The binder in this post covers a patch of short strands and loops on a polymer-forming cytoskeletal protein. The patch offers exposed backbone, a cluster of hydrophobic side chains and a few charged residues around the rim.

Target sequence: MAIFNKGGISPTSSSSSETTVISSGARIEGKFYFASMLHVDGELSGIIHSESIVVIGKNGNLKGELQADKIVVNGCFEGQLEANSLEILAGGVVNGDISTQKISIENGGRFNGTSKIKEDTIKLIENNNEE

Starting design, a 65-residue minibinder: SPYLLSITIRPISEGWLRVDIVYRDENGEELLVIEARIDKENPDVSIASLMSIVRNFIRELERRQ

Structure prediction before any mutation:
């Protein structure tokens, strides 16, 4: 099990350009947190949380639960995803349940499953208890 | 004392390896803990990918200092 709730380091507003790459031929299962861009060219499964962009490359396969700011699918995703923005490129395939504010599907991209509009206002609760 | 990175790899079932990675600061506090399973067939590639996670975490930590 990877660490999801390591609160020992609070992310600052610093911008990071580093990209984590799951290389072609890798096959990894676990729970992961990514502060910066994740690029998947191998097989990654489990529970994946990113504060940034997740790209599933043409040969990448990601299965399980995925939460990110933006998700770009050029390979295959299966399971449940939640993002502010989802883009399915030509040749990309998403199978399962999605919750997103925006979705874009290029010609030749495929989605099979259910889709809901992500509404963060429900989680904010009417009393504005962000304090 | 210096920062410490420890990696433990052991078989757990047919076809799978358990990989535990712990990165500690000079006071012994765990800054990153990874508990993962990887395919036994291509362990070098999977381990390298896990190390990419570790490397990027360390770089992000250093940027905050």
């Amino acid at each position: 099990m990877a660490i999801f709730n390591k609160g020992g380091i609070s992310p600052t507003s610093s911008s990071s350009s580093e990209t984590t790459v799951i290389s072609s031929g890798a096959r990894i299962e676990g729970k992961f947190y990514f502060a910066s861009m994740l690029h998947v060219d191998g097989e990654l499964s489990g529970i994946i949380h990113s504060e940034s962009i997740v790209v599933i490359g043409k040969n990448g396969n990601l299965k399980g639960e995925l939460q990110a700011d933006k998700i770009v699918v050029n390979g295959c995703f299966e399971g449940q995803l939640e993002a502010n923005s989802l883009e399915i490129l030509a040749g990309g395939v998403v199978n399962g349940d999605i919750s997103t504010q925006k979705i874009s599907i290029e010609n030749g991209g495929r989605f099979n499953g259910t889709s809901k509009i992500k509404e963060d206002t429900i989680k904010l609760i009417e009393n504005n208890n962000e304090e | 004392s210096p920062y410490l990175l420890s990696i433990t790899i052991r078989p757990i079932s047919e076809g799978w390896l358990r990989v535990d990675i712990v990165y500690r600061d000079e006071n012994g506090e765990e800054l990153l803990v990874i508990e993962a399973r990887i395919d036994k067939e291509n362990p070098d590639v999977s381990i390298a990918s896990l190390m990419s996670i570790v490397r990027n975490f360390i770089r992000e930590l250093e940027r905050r200092q």

Everything said here about structures and binding comes from computational prediction, not from measurement.

At the start, the binder's third strand pairs with the backbone of target Arg27 and Glu29, while its helix lies across target Ile22, Ile28, Phe32 and Phe34. Each step alters the best design so far and is compared with it.

Is Leu50Tyr an improvement over the starting design?

Prediction: No, it's a big step backward. Leu50, on the binder's helix, rests against target Ile28 and Phe32. With tyrosine there, no reliable bound arrangement emerges. A bulky ring with a polar tip probably fits this greasy spot poorly, and leucine stays.

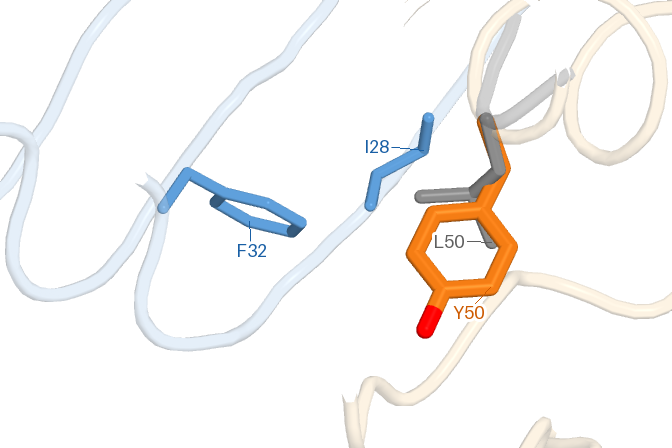
Leu50Tyr beside target Ile28 and Phe32, with the old side chain gray, the new one orange and the target's residues blue. Only one of the repeated predictions is pictured each time, with dashes for its possible hydrogen bonds; some don't hold up in repeat predictions, and the text doesn't count them.

Would ordering Phe57Arg give me a better binder than I have now?

Prediction: Yes, a better binder is expected. Phe57, on the helix, has no lasting contact with the target, whereas arginine lies against target Tyr33. Its flat, charged tip may suit that aromatic ring. The whole binder also shifts: its Ile53 reaches target Ile22 and its Arg63 forms a salt bridge with target Glu18, while its Val45 and Arg59 leave target Ser23 and Glu18, respectively. The gain may owe something to this new seating. Phe57Arg is carried forward.

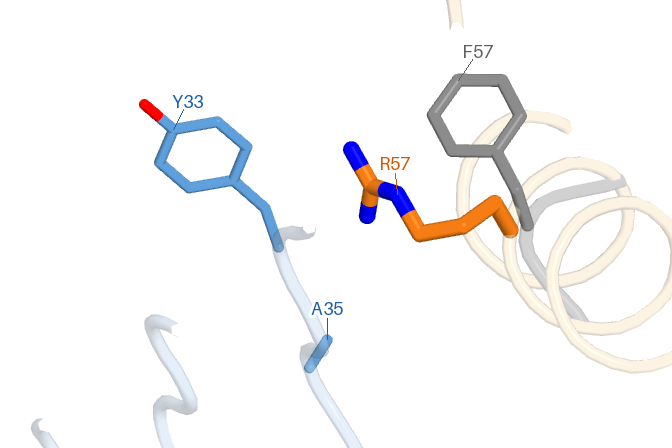
Phe57Arg near target Tyr33 and Ala35, with the old binder laid onto the new pose.

True or false: making Arg37Lys, Ile38Val and Ser52Leu together strengthens binding?

Prediction: True, modelled binding improves. On the third strand, Lys37 keeps the backbone hydrogen bond to target Glu29 and adds a salt bridge to it, and Val38 still touches target Ile28. On the helix, Leu52 covers target Thr20 and Val21, which serine only grazes, though binder Leu50 loses touch with target Ile28. This step alone can't divide the credit. All three changes are kept.

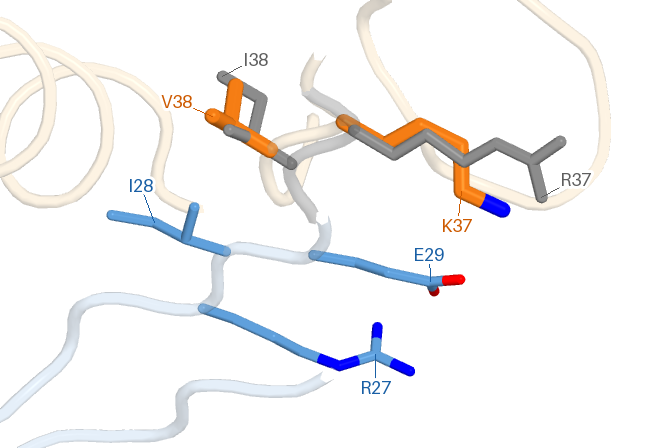
Arg37Lys and Ile38Val with target Arg27, Ile28 and Glu29.

Does Leu50Val lose or gain affinity relative to the best design so far?

Prediction: It loses a great deal of predicted affinity. This helix position trades its contact with target Phe32 for one with Ile28. Binder Trp16 also comes away from target Arg27 and Glu29, and binder Lys37 no longer lies against Glu29. Valine is shorter than leucine and less at home in a helix. With tyrosine also faring badly, the site seems particular about size and shape.

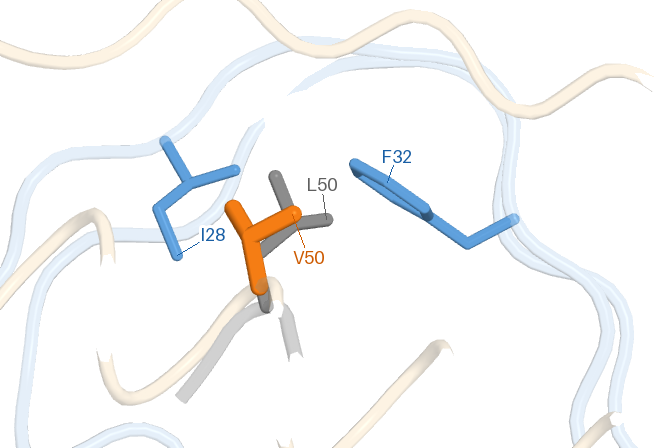
Leu50Val with target Ile28 and Phe32.

I'm deciding whether to order a variant with Glu35Asp, Ala36Ser and Asp39Pro. Does it bind better or worse?

Prediction: Worse; computed binding drops sharply. All three sit on the third strand. Position 35 only skims the target either way, and Ser36 puts a hydroxyl against target Phe32, where alanine offers a nonpolar methyl. Pro39 still touches target Arg27 but loses the backbone hydrogen bond to it. Proline has no amide hydrogen for strand pairing, which makes it a likely culprit, though it isn't tested alone.

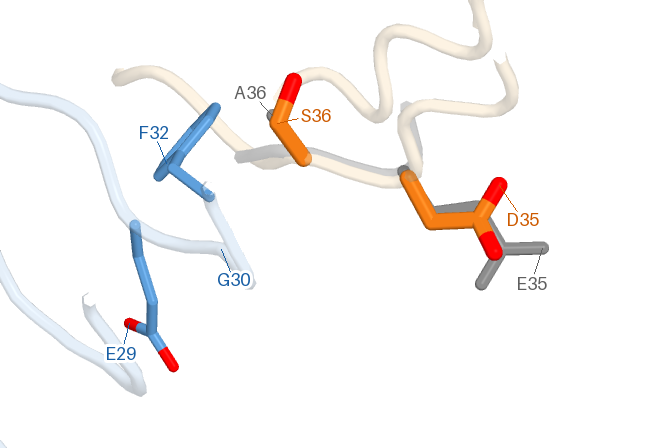
Ala36Ser and Glu35Asp with target Glu29, Gly30 and Phe32.

If we make Trp16Gln, Ser46Ile and Arg63Leu, do we lose affinity?

Prediction: Yes, expected affinity falls steeply. Trp16, on the binder's second strand, lies over target Arg27 and Glu29. On the helix, Ser46 tucks against target Ala26 and hydrogen bonds to the backbone of target Arg27, while Arg63 bonds to the backbone of target Ser14. The variant has no dependable placement on the target. Losing a broad ring and these polar side chains could explain that, as could crowding by isoleucine, but the effects can't be separated.

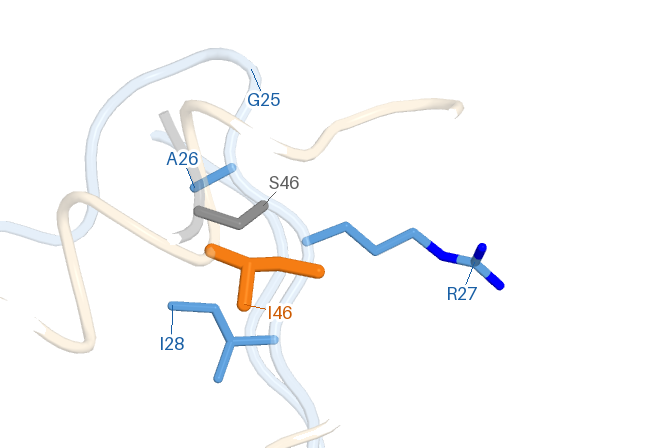
Ser46Ile with target Gly25, Ala26, Arg27 and Ile28, the variant laid onto the earlier design's pose.

Is Glu60Asp an improvement over the best design so far?

Prediction: No, it's on par. Both side chains meet target Ala35 from the binder's helix. Aspartate keeps the charge and is one carbon shorter, which this contact seems to tolerate. Glu60 stays.

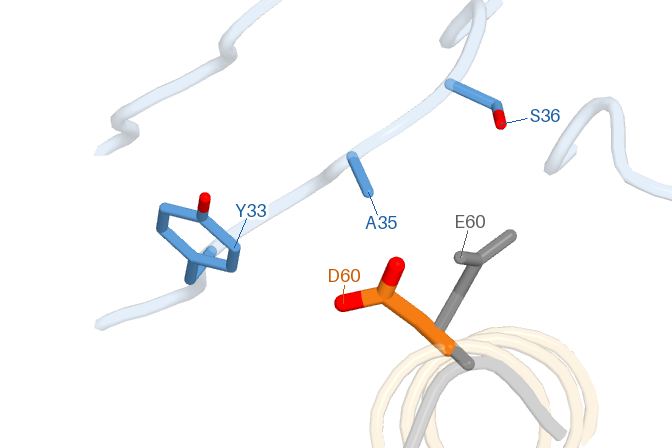
Glu60Asp with target Tyr33, Ala35 and Ser36.

Would ordering Ser49Arg give me a better binder?

Prediction: No, a far worse one is expected. Ser49, on the helix, nestles against target Ile22 and hydrogen bonds to the backbone of target Ser23. With arginine, the complex can't be modelled with confidence. The helix probably runs too close to the target here to admit so long a side chain.

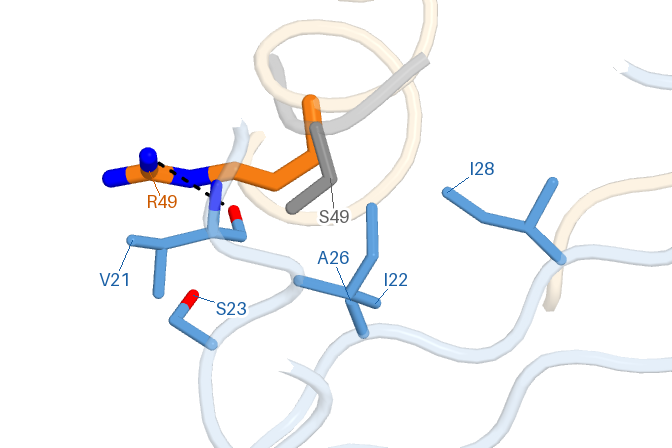
Ser49Arg with target Val21, Ile22, Ser23, Ala26 and Ile28.

True or false: Asn56Leu strengthens binding?

Prediction: False; computed binding is essentially unchanged. Asn56, on the helix, hydrogen bonds to target Thr20. Leucine gives up that bond and instead leans on target Glu18 and Thr20. The exchange appears roughly even, and Asn56 remains.

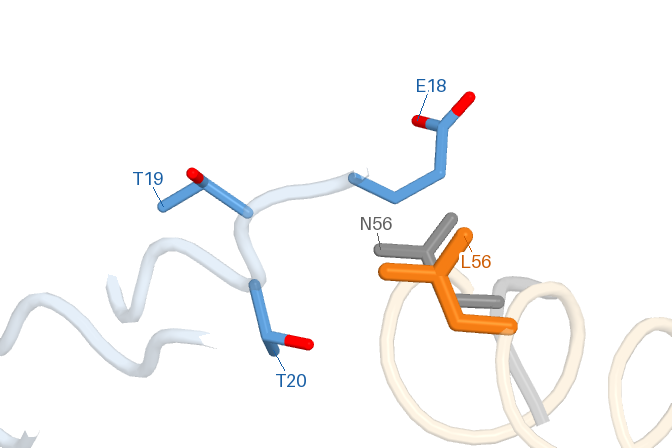
Asn56Leu with target Glu18, Thr19 and Thr20.

Does Lys37Arg lose or gain affinity?

Prediction: Neither gain nor loss is expected. On the third strand, arginine makes the same backbone bond, side-chain contact and salt bridge with target Glu29 as lysine does. Because this restores the original residue at no clear cost, the earlier three-change gain probably comes from Ile38Val, Ser52Leu or both. Lys37 stays.

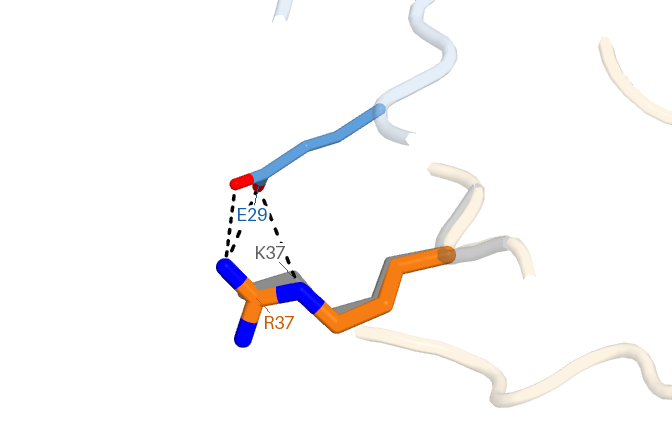
Lys37Arg with target Glu29.

Suppose I order Lys37Asn, Val45Ile and Glu60Met together. Does that variant bind better or worse?

Prediction: Worse; modelled binding drops. Asn37 preserves the strand's backbone bond to target Glu29 but loses the salt bridge and side-chain contact. On the helix, Ile45 still meets target Gly25 and Ala26, and Met60 still meets target Ala35, but Leu52 lifts off target Thr20 and Val21. The missing charge is a plausible cause, although the other changes may contribute.

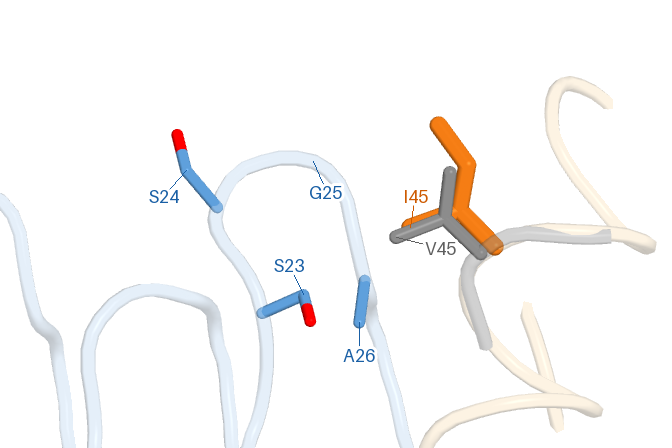
Val45Ile with target Ser23, Ser24, Gly25 and Ala26.

If we make Lys37Tyr, do we lose affinity?

Prediction: Yes, predicted affinity falls. Tyrosine holds target Glu29 only through the strand's backbone bond, and binder Trp16 loses contact with that residue. New hydrogen bonds from binder Asn56 to the backbone of target Thr19, and from binder Glu60 to target Ser36, don't make up the difference. Taken together, the variants at position 37 suggest that a long, positive side chain suits the acidic partner opposite.

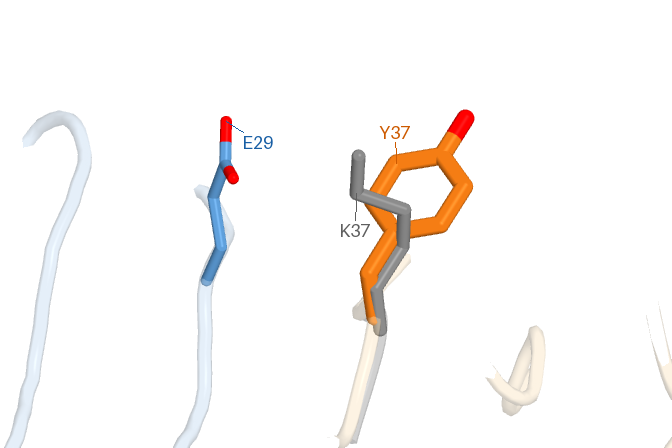
Lys37Tyr with target Glu29.

Is Asp39Gln an improvement over the best design so far?

Prediction: No, it's a step backward. Gln39 keeps the third strand's backbone bond and side-chain contact with target Arg27. Binder Ser46 picks up target Ile28, but binder Trp16 parts from target Arg27 and Glu29. The longer, uncharged side chain may disturb the way Arg27 settles against the binder.

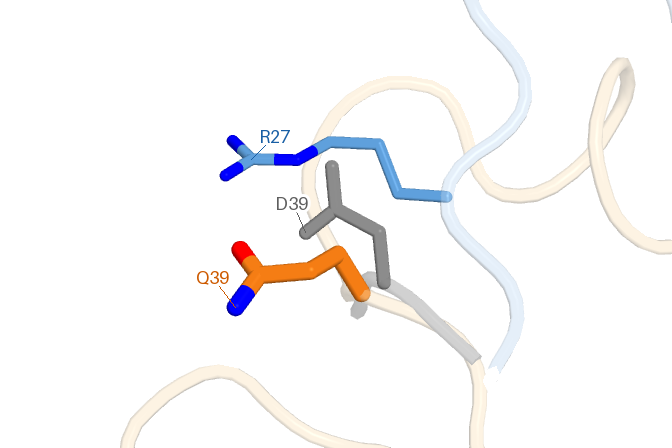
Asp39Gln with target Arg27.

Would ordering Asp39Gly give me a better binder than I have now?

Prediction: Yes, it is predicted to bind better. Glycine gives up the side-chain contact with target Arg27 but keeps the backbone bond. That arginine now gains a hydrogen bond with the backbone of binder Gly15 and a salt bridge with binder Glu41, both in loops, while binder Val38 loses target Ile28. Removing the side chain seems to leave Arg27 room to find other partners, room that glutamine and proline wouldn't give. Asp39Gly is carried forward.

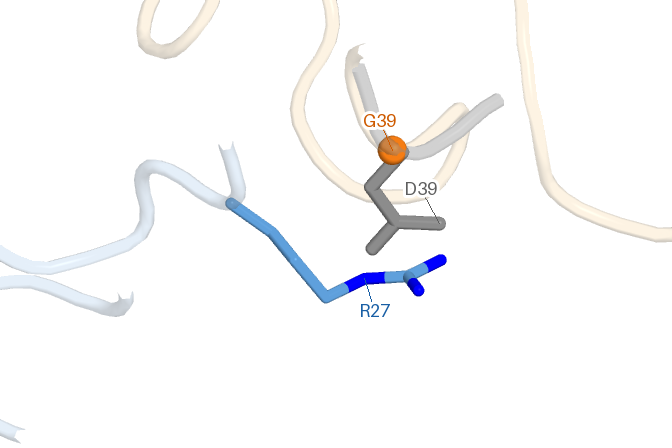
Asp39Gly with target Arg27.

True or false: combining Ile21Val, Ser46Gly and Glu60Asp strengthens binding?

Prediction: False; modelled binding is about the same. Position 21, on the binder's second strand, has no consistent target contact either way. On the helix, Gly46 loses serine's hydrogen bond to the backbone of target Arg27, and Asp60 touches target Ala35 but no longer bonds to its backbone. New contacts may offset this: binder Val45 reaches target Ser23, and binder Arg55 and Arg64 form salt bridges with target Glu18 and Glu51, respectively. None of the three changes is kept.

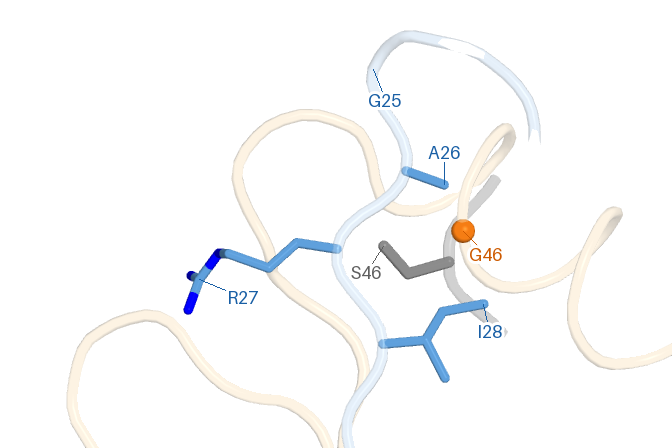
Ser46Gly with target Gly25, Ala26, Arg27 and Ile28.

Does Arg59Val lose or gain affinity relative to the best design so far?

Prediction: Neither; computed affinity holds level. Arg59, on the helix, only brushes target Ser17, and valine makes no regular contact, so there is probably little to lose here. Binder Leu52 slips off target Val21 without evident cost. Arg59 stays.

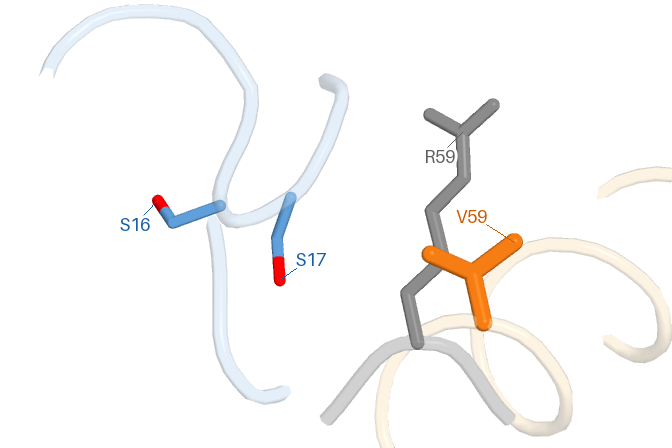
Arg59Val with target Ser16 and Ser17.

The best design overall carries Arg37Lys, Ile38Val, Asp39Gly, Ser52Leu and Phe57Arg. It is predicted to bind far better than the start, with a confidently modelled interface.

Final sequence: SPYLLSITIRPISEGWLRVDIVYRDENGEELLVIEAKVGKENPDVSIASLMLIVRNRIRELERRQ

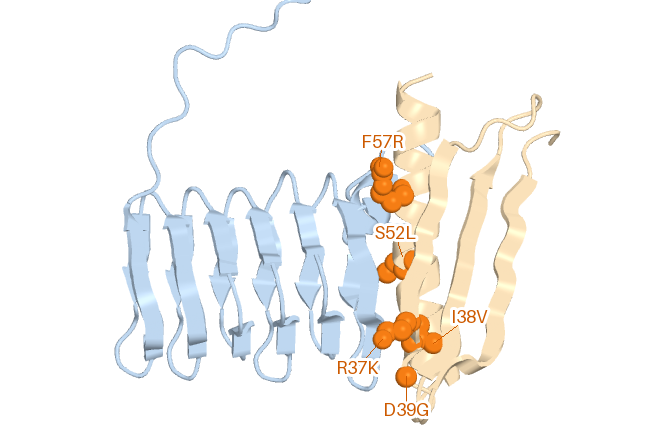
The final complex, with the target pale blue, the binder pale orange and the side chains that differ from the start as orange spheres.

So what does this target want from a binder? The predictions favor a strand that pairs with the backbone of target Glu29 and Arg27 through binder positions 37 and 39. Lysine or arginine does best at 37. Glycine does best at 39, with binder Gly15, Trp16 and Glu41 gathered around target Arg27.

Along the binder's helix, they favor Leu50 and Ile53 over the hydrophobic cluster, a small serine at 49 close to the target's backbone, and arginine at 57 against target Tyr33. Leucine at 52 covers target Thr20 and Val21, though its benefit can't be separated from that of Ile38Val. Binder positions 56, 59 and 60 tolerate the single changes tried.

The predictions argue against tyrosine or valine at 50, arginine at 49, glutamine at 39 and giving up the positive charge at 37. Proline in the pairing strand, extra bulk at 46 and the loss of Trp16 also look risky, although each appears only alongside other changes.